A histidine on one helix of the target, a spore coat protein from a Clostridiaceae bacterium, sat where two loops of an antibody's heavy chain met. Around it lay a largely helical surface of mixed hydrophobic and charged side chains. Every structure and outcome described here was computed by a prediction model, not measured, and real binding may differ.

Target: MTKIGDKEIMYTLLNEHKVCASSLTNLILESSNQALRNDAAGILSRTFQHQKTIFDVMAQKGWYTVQQASPQDIYNARTETSKIQSSIGQM

Starting antibody Fv: VH: DVKLVESGGGLVKLGGSLKLSCAASGFFFGLYTMSWVRQTPEKRLELVATIFLRGSKSYHPDTMKGRFTISRDNAKNTLYLQMSSLKSEDTALYYCARADPLFLGGLDYWGQGTTLTVSS VL: DVVMTQTPLSLPVSLGDPASISCRSSQSVDEDDGLNSLHWYLQKPGQSPKLLIYKISNRFSGVPDKFSGSGSGTDFTLKISRVEAEDQGVYFCSQSSLSSATFGGGTKLEIK

Structure prediction before any mutation:
């Protein structure tokens, strides 16, 4: 049963996990200590699991619209990737 | 291993104040919603407060409104409960507990608790 | 406000017998909602509560398969297929979300 404020609660939690993920990513990218990088990567992976759980609930409730990639969207992405790879190879 | 250790309980007079602490270790504290749950002398469990990952949002039952403040210091891996205007019905064993979003509000780890006794 | 009612309050059981504990909520738990659910906790003598079953029927890590949860709507059941001495304690049901929780009054299970 949806209550007043449930959407706000879930959105807040979703956003807090996105902030956590961004901060951990920056920590990893700025660290030369391999043990710290490994530990942060493990926590980042768990952050993704938490975010996915919250995201899926919100999507099921229609609070966060999810679009599936069409075959054309996949084709377009592959074409753009191929263009990028060709450009790198000519450098 | 996940470990939660509460402290700061004691004997307090009616209308008094007390601050509880919970030291967390064995997990990344800033990734979890944290809660205080109390167990009354009659052994009933009651949620006291919940606080989100960054401490910017907290929730508590209407019966606790205005008297209790949950807070956290993620740099110190510590959860707090500031209690004021204490009443006899606040006498209880206070637990710190961790909520995992994968369990949808299930409290997967609890501390051993710290006792608050409110005397007249 | 949600009210959780557990029955029985006291459950004496012979060693090796099955046990069944009921939990009723004043507000429906929608299994497909994803916003809140029903959980079971066991508090053994002298210990803090421990998560036993989450989201109606899922056993928490390390919980033996003799424990099973079921139910929907407002009515939920915890079953223990064969009670052993280490199963003694107080069982609590709880309806909770990521921001709130309400607990039942508890069921004390004892070997008679």
């Amino acid at each position: 049963m949806t209550k007043i404020g449930d959407k706000e609660i879930m959105y807040t939690l979703l956003n807090e996990h996105k902030v956590c993920a961004s901060s951990l990513t920056n920590l990893i990218l700025e660290s030369s200590n391999q043990a710290l990088r490994n530990d942060a990567a493990g926590i980042l992976s768990r952050t993704f699991q938490h975010q996915k759980t919250i995201f899926d609930v919100m999507a099921q409730k229609g609070w966060y619209t999810v679009q599936q990639a069409s075959p054309q969207d996949i084709y377009n992405a592959r074409t753009e990737t191929s263009k990028i790879q060709s450009s790198i190879g000519q450098m | 291993d996940v470990k939660l250790v509460e402290s700061g309980g004691g004997l307090v007079k009616l209308g008094g104040s007390l601050k509880l602490s919970c030291a967390a270790s064995g997990f990344f504290f800033g990734l979890y919603t944290m809660s205080w749950v109390r167990q009354t002398p009659e052994k009933r469990l009651e949620l006291v407060a919940t606080i989100f990952l960054r401490g910017s949002k907290s929730y508590h039952p209407d019966t606790m409104k205005g008297r209790f403040t949950i807070s956290r210091d993620n740099a110190k891996n510590t959860l707090y409960l500031q209690m004021s205007s204490l009443k006899s019905e606040d006498t209880a064993l206070y637990y710190c507990a961790r909520a995992d979003p994968l369990f949808l509000g299930g409290l997967d780890y609890w501390g051993q608790g710290t006792t608050l006794t409110v005397s007249s | 406000d949600v009210v959780m009612t557990q029955t029985p309050l006291s459950l004496p059981v012979s060693l090796g017998d099955p046990a069944s504990i009921s939990c009723r909520s004043s507000q429906s738990v929608d299994e497909d909602d994803g916003l809140n659910s029903l959980h079971w906790y066991l508090q053994k003598p002298g210990q803090s509560p421990k998560l036993l079953i989450y989201k109606i029927s899922n056993r928490f890590s390390g919980v033996p398969d003799k424990f099973s949860g079921s139910g929907s709507g407002t009515d939920f059941t915890l079953k223990i297929s064969r009670v052993e001495a280490e199963d003694q304690g107080v069982y609590f049901c709880s309806q909770s979300s990521l921001s709130s929780a309400t607990f039942g009054g508890g069921t004390k299970l004892e070997i008679k």

Numbering runs sequentially along each chain. Antibody residues are labelled heavy or light, and unlabelled ones belong to the target.

That histidine, His50, initially lay against heavy Leu31 and heavy Tyr32 of CDR-H1, and heavy Asp100 and heavy Pro101 of CDR-H3. CDR-H2 covered the helix around Glu16, while CDR-L1 reached Lys61 and Trp63. Each round altered the best design so far, the incumbent, and was judged against it.

## Round 1: heavy F28L + L31D

Heavy Phe28 rested on Ile43, and heavy Leu31 on Arg46, Thr47 and His50. With the incumbent as the baseline, heavy F28L + L31D lowered predicted affinity. The variant could not be placed reliably on the target, so its contacts were unknown. Shrinking one hydrophobic side chain and charging another may have weakened the packing, but either change could have been responsible.

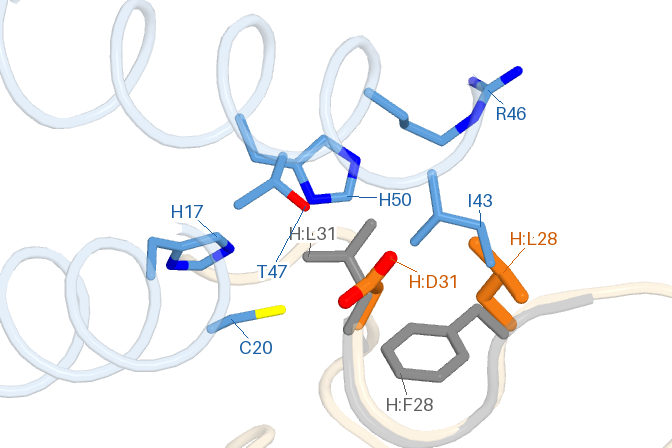
Heavy F28L + L31D laid onto the earlier pose near Ile43, Thr47 and His50, with old side chains gray, new ones orange and target residues blue. Here and below, any dashes link polar atoms that lie close in one sampled model; a bond that most other predictions lack is treated as absent in the text.

## Round 2: light D33E

Light Asp33 touched Met1 and formed a salt bridge with Lys61. With light D33E in place, the antibody was predicted to bind about as well, and the incumbent stayed. Glutamate kept the salt bridge and leaned on Lys61 instead of Met1, while light Leu35 lost Thr2. Either length of acid seemed to serve.

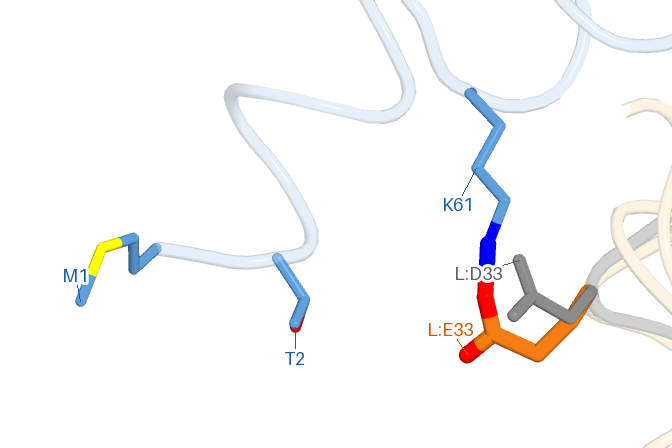
Light D33E beside Met1, Thr2 and Lys61.

## Round 3: heavy L53R

Heavy Leu53 lay against Glu16 and His17, with a backbone hydrogen bond to Glu16. Introducing heavy L53R sharply decreased predicted affinity, and no dependable pose emerged. An arginine near a glutamate can look attractive, but this spot probably suited leucine's compact hydrophobic shape better than a long, charged side chain.

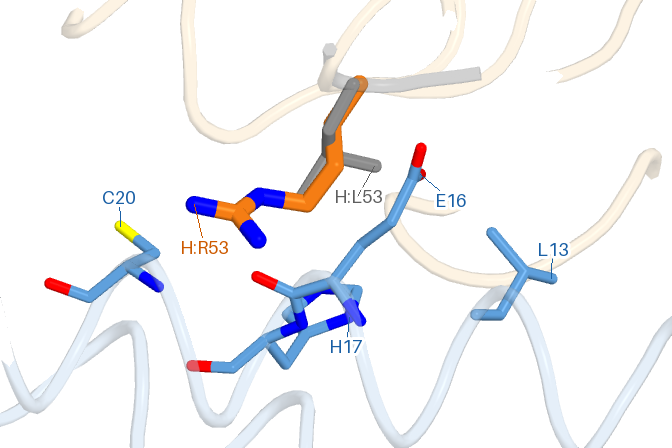
Heavy L53R laid onto the earlier pose, with Leu13, Glu16, His17 and Cys20.

## Round 4: heavy D100G + light S99A

Heavy Asp100 hydrogen-bonded to His50, and light Ser99 only grazed Ile9. As far as modelled binding went, heavy D100G + light S99A was beneficial, and the variant became the incumbent.

Neither new residue made a steady contact, but others adjusted. Heavy Leu102 gained Met10, and light Leu98 gained Asp6 and Ile9. Meanwhile heavy Phe52 lost Thr12, heavy Tyr59 lost Ile9, and light Asp33 lost Met1. Glycine may have let CDR-H3 settle differently or spared the cost of burying a charge, though the two changes were never separated.

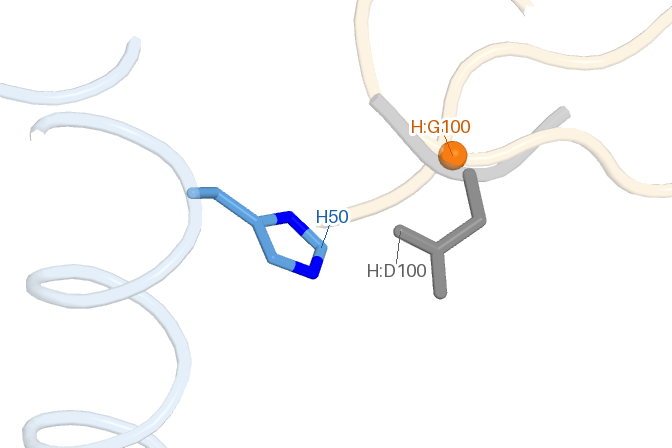
Heavy D100G beside His50.

## Round 5: heavy L31K + L102Y

Heavy Leu31 still met Arg46, Thr47 and His50, while heavy Leu102 now lay on Met10 and Leu13. For predicted binding, heavy L31K + L102Y was harmful.

The pose shifted. Lysine touched Cys20 and Thr47 and hydrogen-bonded to His50, but the new tyrosine only brushed His50, and heavy Tyr32 lost hold of it. Fresh contacts with Leu24 and Val19 apparently could not repay the packing that the leucines had supplied.

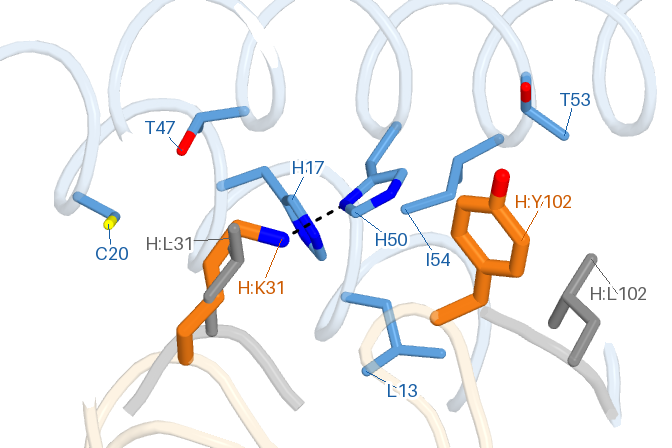
Heavy L31K + L102Y with Leu13, Cys20, Thr47 and His50.

## Round 6: heavy L31N + K57F

Heavy Leu31 was replaced again at its Arg46, Thr47 and His50 patch, along with heavy Lys57, which touched Thr12 and formed a salt bridge with Glu8. With heavy L31N + K57F, the target was expected to be held about equally tightly, so the incumbent remained.

Asparagine touched Cys20 and hydrogen-bonded to Thr47, and phenylalanine found Ile9. Contacts grew around Glu16 and Leu24, while heavy Tyr32 lost His50 and heavy Leu102 lost Met10. The gains and losses may simply have cancelled.

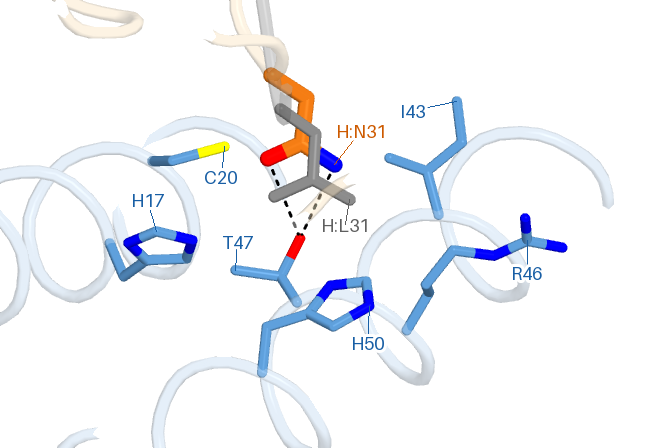
Heavy L31N with Cys20, Arg46, Thr47 and His50.

## Round 7: heavy L31H

This time heavy Leu31, against Arg46, Thr47 and His50, was changed alone. Relative to the incumbent, heavy L31H lowered computed affinity. The new histidine hydrogen-bonded to Thr47 but no longer reached Arg46 or His50. The pose moved, heavy Tyr32 came off His50, and heavy Leu102 traded Met10 for His50. The hydrogen bond seemed too little, on its own, to replace leucine's broader fit.

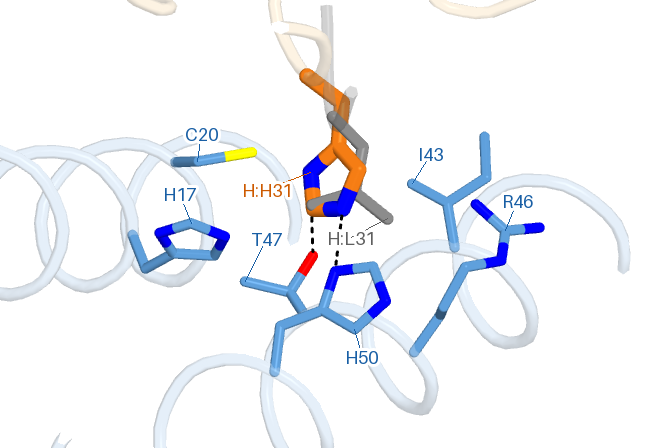
Heavy L31H among Arg46, Thr47 and His50.

## Round 8: heavy L53V + light G34S

Heavy Leu53 held Glu16 and His17, whereas light Gly34 scarcely reached Val57. Carrying heavy L53V + light G34S, the antibody was predicted to bind worse.

Valine kept both neighbours but lost the backbone hydrogen bond to Glu16, and serine only skimmed Lys61. Heavy Leu31 also swapped its packing against His50 for a backbone hydrogen bond. Valine branches close to the backbone and may have disturbed CDR-H2, although losing glycine's flexibility could also have mattered.

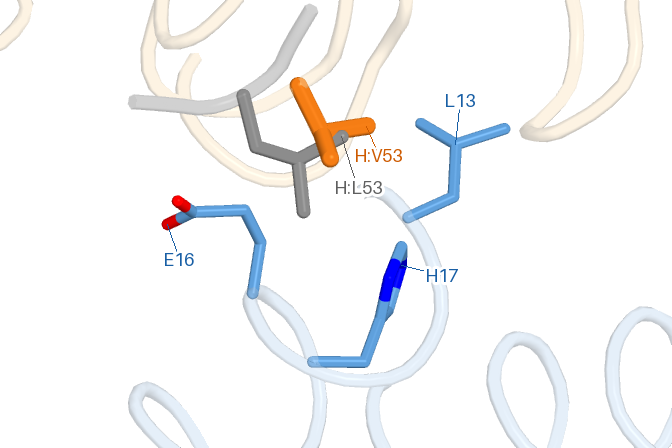
Heavy L53V with Leu13, Glu16 and His17.

## Round 9: heavy F28A + R54E

Heavy Phe28 covered Ile43, and heavy Arg54 lay along Glu16, bonding to it through the backbone. Introducing heavy F28A + R54E decreased modelled affinity.

Both replacements kept those contacts, while heavy Leu31 lost His50 and gained Cys20. The contacts alone explained little. Repulsion between the new glutamate and Glu16 was a plausible cause, as was the smaller surface that alanine offered Ile43.

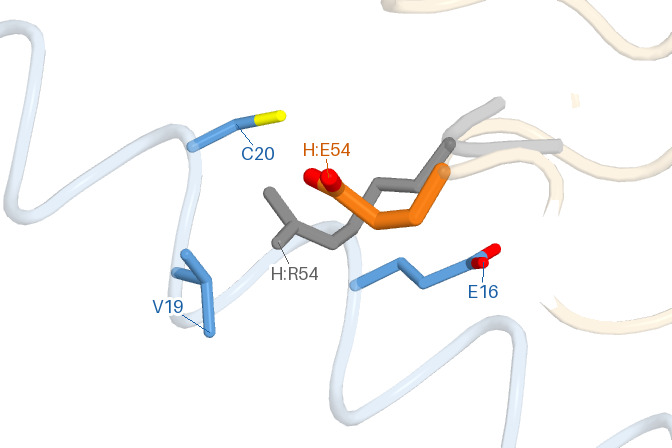
Heavy R54E with Glu16, Val19 and Cys20.

## Round 10: heavy L53S + light L35E

Heavy Leu53 sat on Glu16 and His17, and light Leu35 on Lys61 and Trp63. In terms of predicted binding, heavy L53S + light L35E was severely detrimental. There was no trustworthy pose to inspect. Removing hydrophobic packing from two separate patches probably cost more than any attraction to Lys61 could return, though each change's share was unknown.

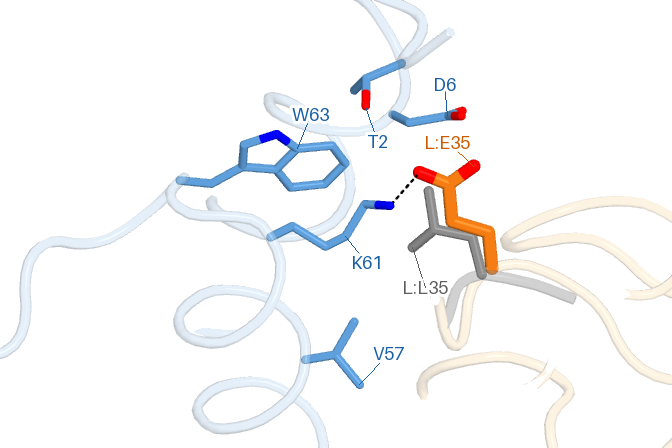
Light L35E with Val57, Lys61 and Trp63.

## Round 11: heavy R54L

Heavy Arg54 touched Glu16 and made a backbone hydrogen bond to it, without a salt bridge. For computed binding, heavy R54L was beneficial, and it was carried into a new incumbent.

Leucine preserved both interactions and added Val19. Elsewhere, heavy Lys57 gained a hydrogen bond to Thr12, and heavy Leu102 reached Thr53. A backbone bond needs no charged side chain, so the position was probably better spent on hydrophobic contact with Val19.

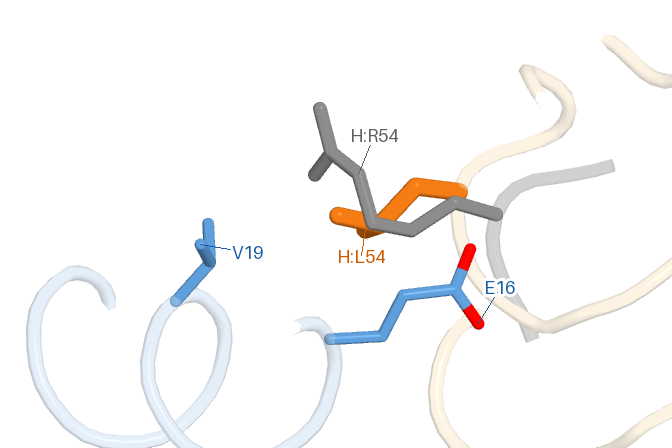
Heavy R54L beside Glu16 and Val19.

## Round 12: heavy P101V

By now heavy Pro101 had no stable contact with the target. With heavy P101V, the expected grip was about the same, and the change was not kept. Valine reached His50, but heavy Leu102 let go of Thr53, which looked like an even exchange.

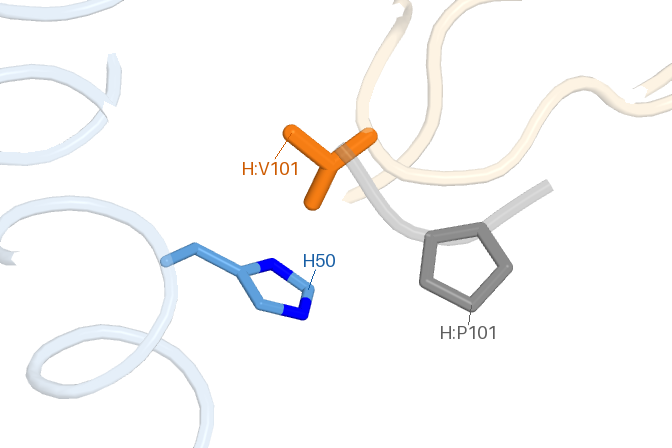
Heavy P101V beside His50.

## Round 13: heavy P101V + light L98F

Heavy Pro101 still lacked a steady partner, while light Leu98 touched Asp6, Ile9 and Met10. Against that baseline, heavy P101V + light L98F raised predicted affinity, and both changes entered the incumbent.

Valine now nestled against His50, Thr53 and Ile54. Phenylalanine covered Met10 and Leu13, and light Ala99 picked up Ile9. Since the valine alone had been neutral, the phenylalanine appeared to make the difference, either by filling that hydrophobic patch or by helping to seat CDR-H3.

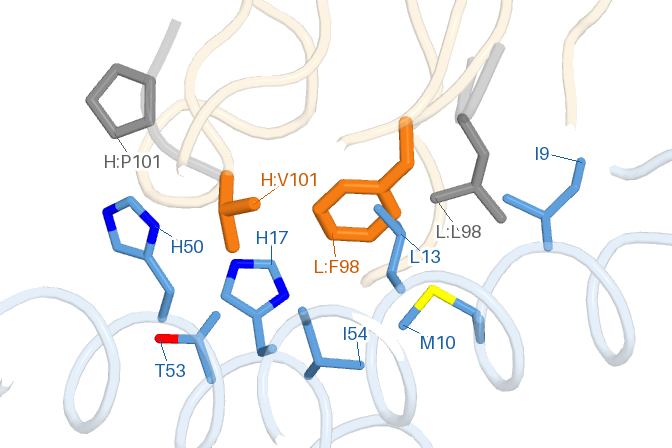
Heavy P101V + light L98F with Met10, Leu13, His50, Thr53 and Ile54.

## Round 14: heavy Y32P

Heavy Tyr32 rested against His50. With heavy Y32P in place, the antibody was modelled as binding worse. Proline made no lasting contact, heavy Leu102 lost His50, heavy Val101 lost Ile54, and heavy Phe52 lost Thr12. Other residues gained contacts with Glu16, Ile54 and Val57, apparently without compensating. Removing the aromatic ring, constraining the backbone, or both, likely unsettled the packing around His50.

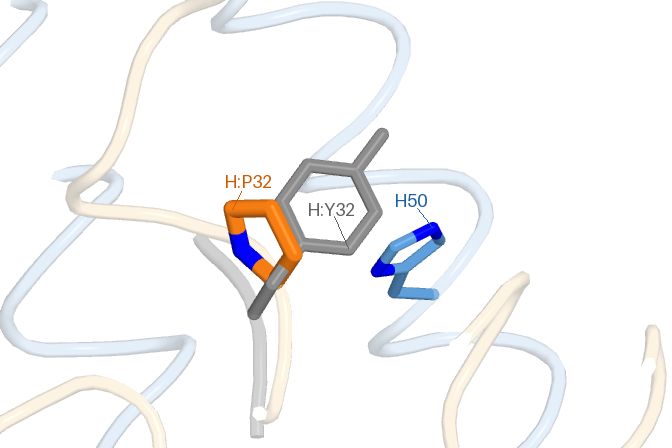
Heavy Y32P beside His50.

## Round 15: light E31P

Light Glu31 had no consistent contact with the target. For predicted binding, light E31P was neutral, and the incumbent stood. Proline also stayed clear of the target, though neighbouring light Asp32 lost its backbone hydrogen bond to Gln60. That bond perhaps contributed little.

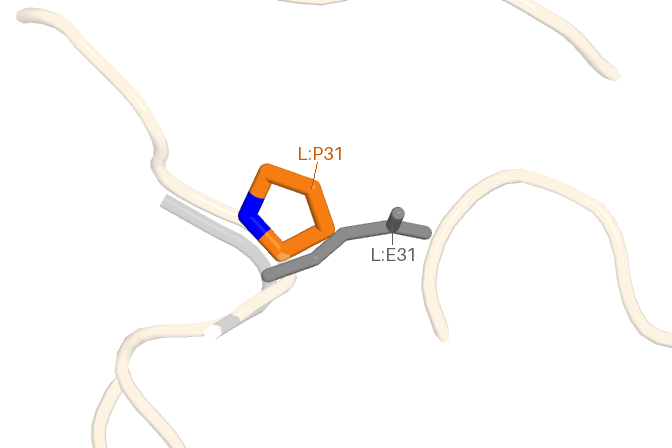
Light E31P, with no target residue close enough to be drawn.

## What the predictions favored

The best design was the one from round 13, carrying heavy R54L + D100G + P101V and light L98F + S99A. Its predicted binding was far better than that of the starting antibody, although the interface was modelled with only moderate confidence.

Final antibody Fv: VH: DVKLVESGGGLVKLGGSLKLSCAASGFFFGLYTMSWVRQTPEKRLELVATIFLLGSKSYHPDTMKGRFTISRDNAKNTLYLQMSSLKSEDTALYYCARAGVLFLGGLDYWGQGTTLTVSS VL: DVVMTQTPLSLPVSLGDPASISCRSSQSVDEDDGLNSLHWYLQKPGQSPKLLIYKISNRFSGVPDKFSGSGSGTDFTLKISRVEAEDQGVYFCSQSSFASATFGGGTKLEIK

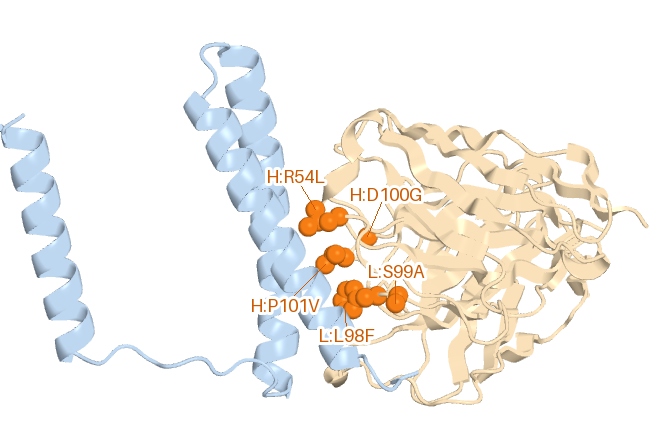
The final complex, with the target pale blue, the antibody pale orange and side chains that differ from the start as orange spheres.

The predictions favored broad hydrophobic coverage of the target's helices. Around His50, that meant heavy Leu31, aromatic heavy Tyr32, heavy Val101 and heavy Leu102, with heavy Phe28 on nearby Ile43. The Ile9, Met10 and Leu13 patch suited the rings of heavy Phe52 and light Phe98. The small residues heavy Gly100 and light Ala99 were favored as a pair.

At Glu16, the preferred arrangement was backbone hydrogen bonding from heavy Leu53 and heavy Leu54, whose side chains reached His17 and Val19. Near Lys61 and Trp63, the best design kept hydrophobic light Leu35 beside an acid at light position 33, where aspartate and glutamate fared alike.

The clearest things to avoid were arginine at heavy position 53, histidine at heavy position 31 and proline at heavy position 32. Paired changes also cautioned, less directly, against shrinking heavy Phe28 or heavy Leu53, charging heavy position 31, and placing an acid at heavy position 54 or light position 35. Even beside the target's charged residues, a well-fitted leucine was often the side chain the predictions preferred.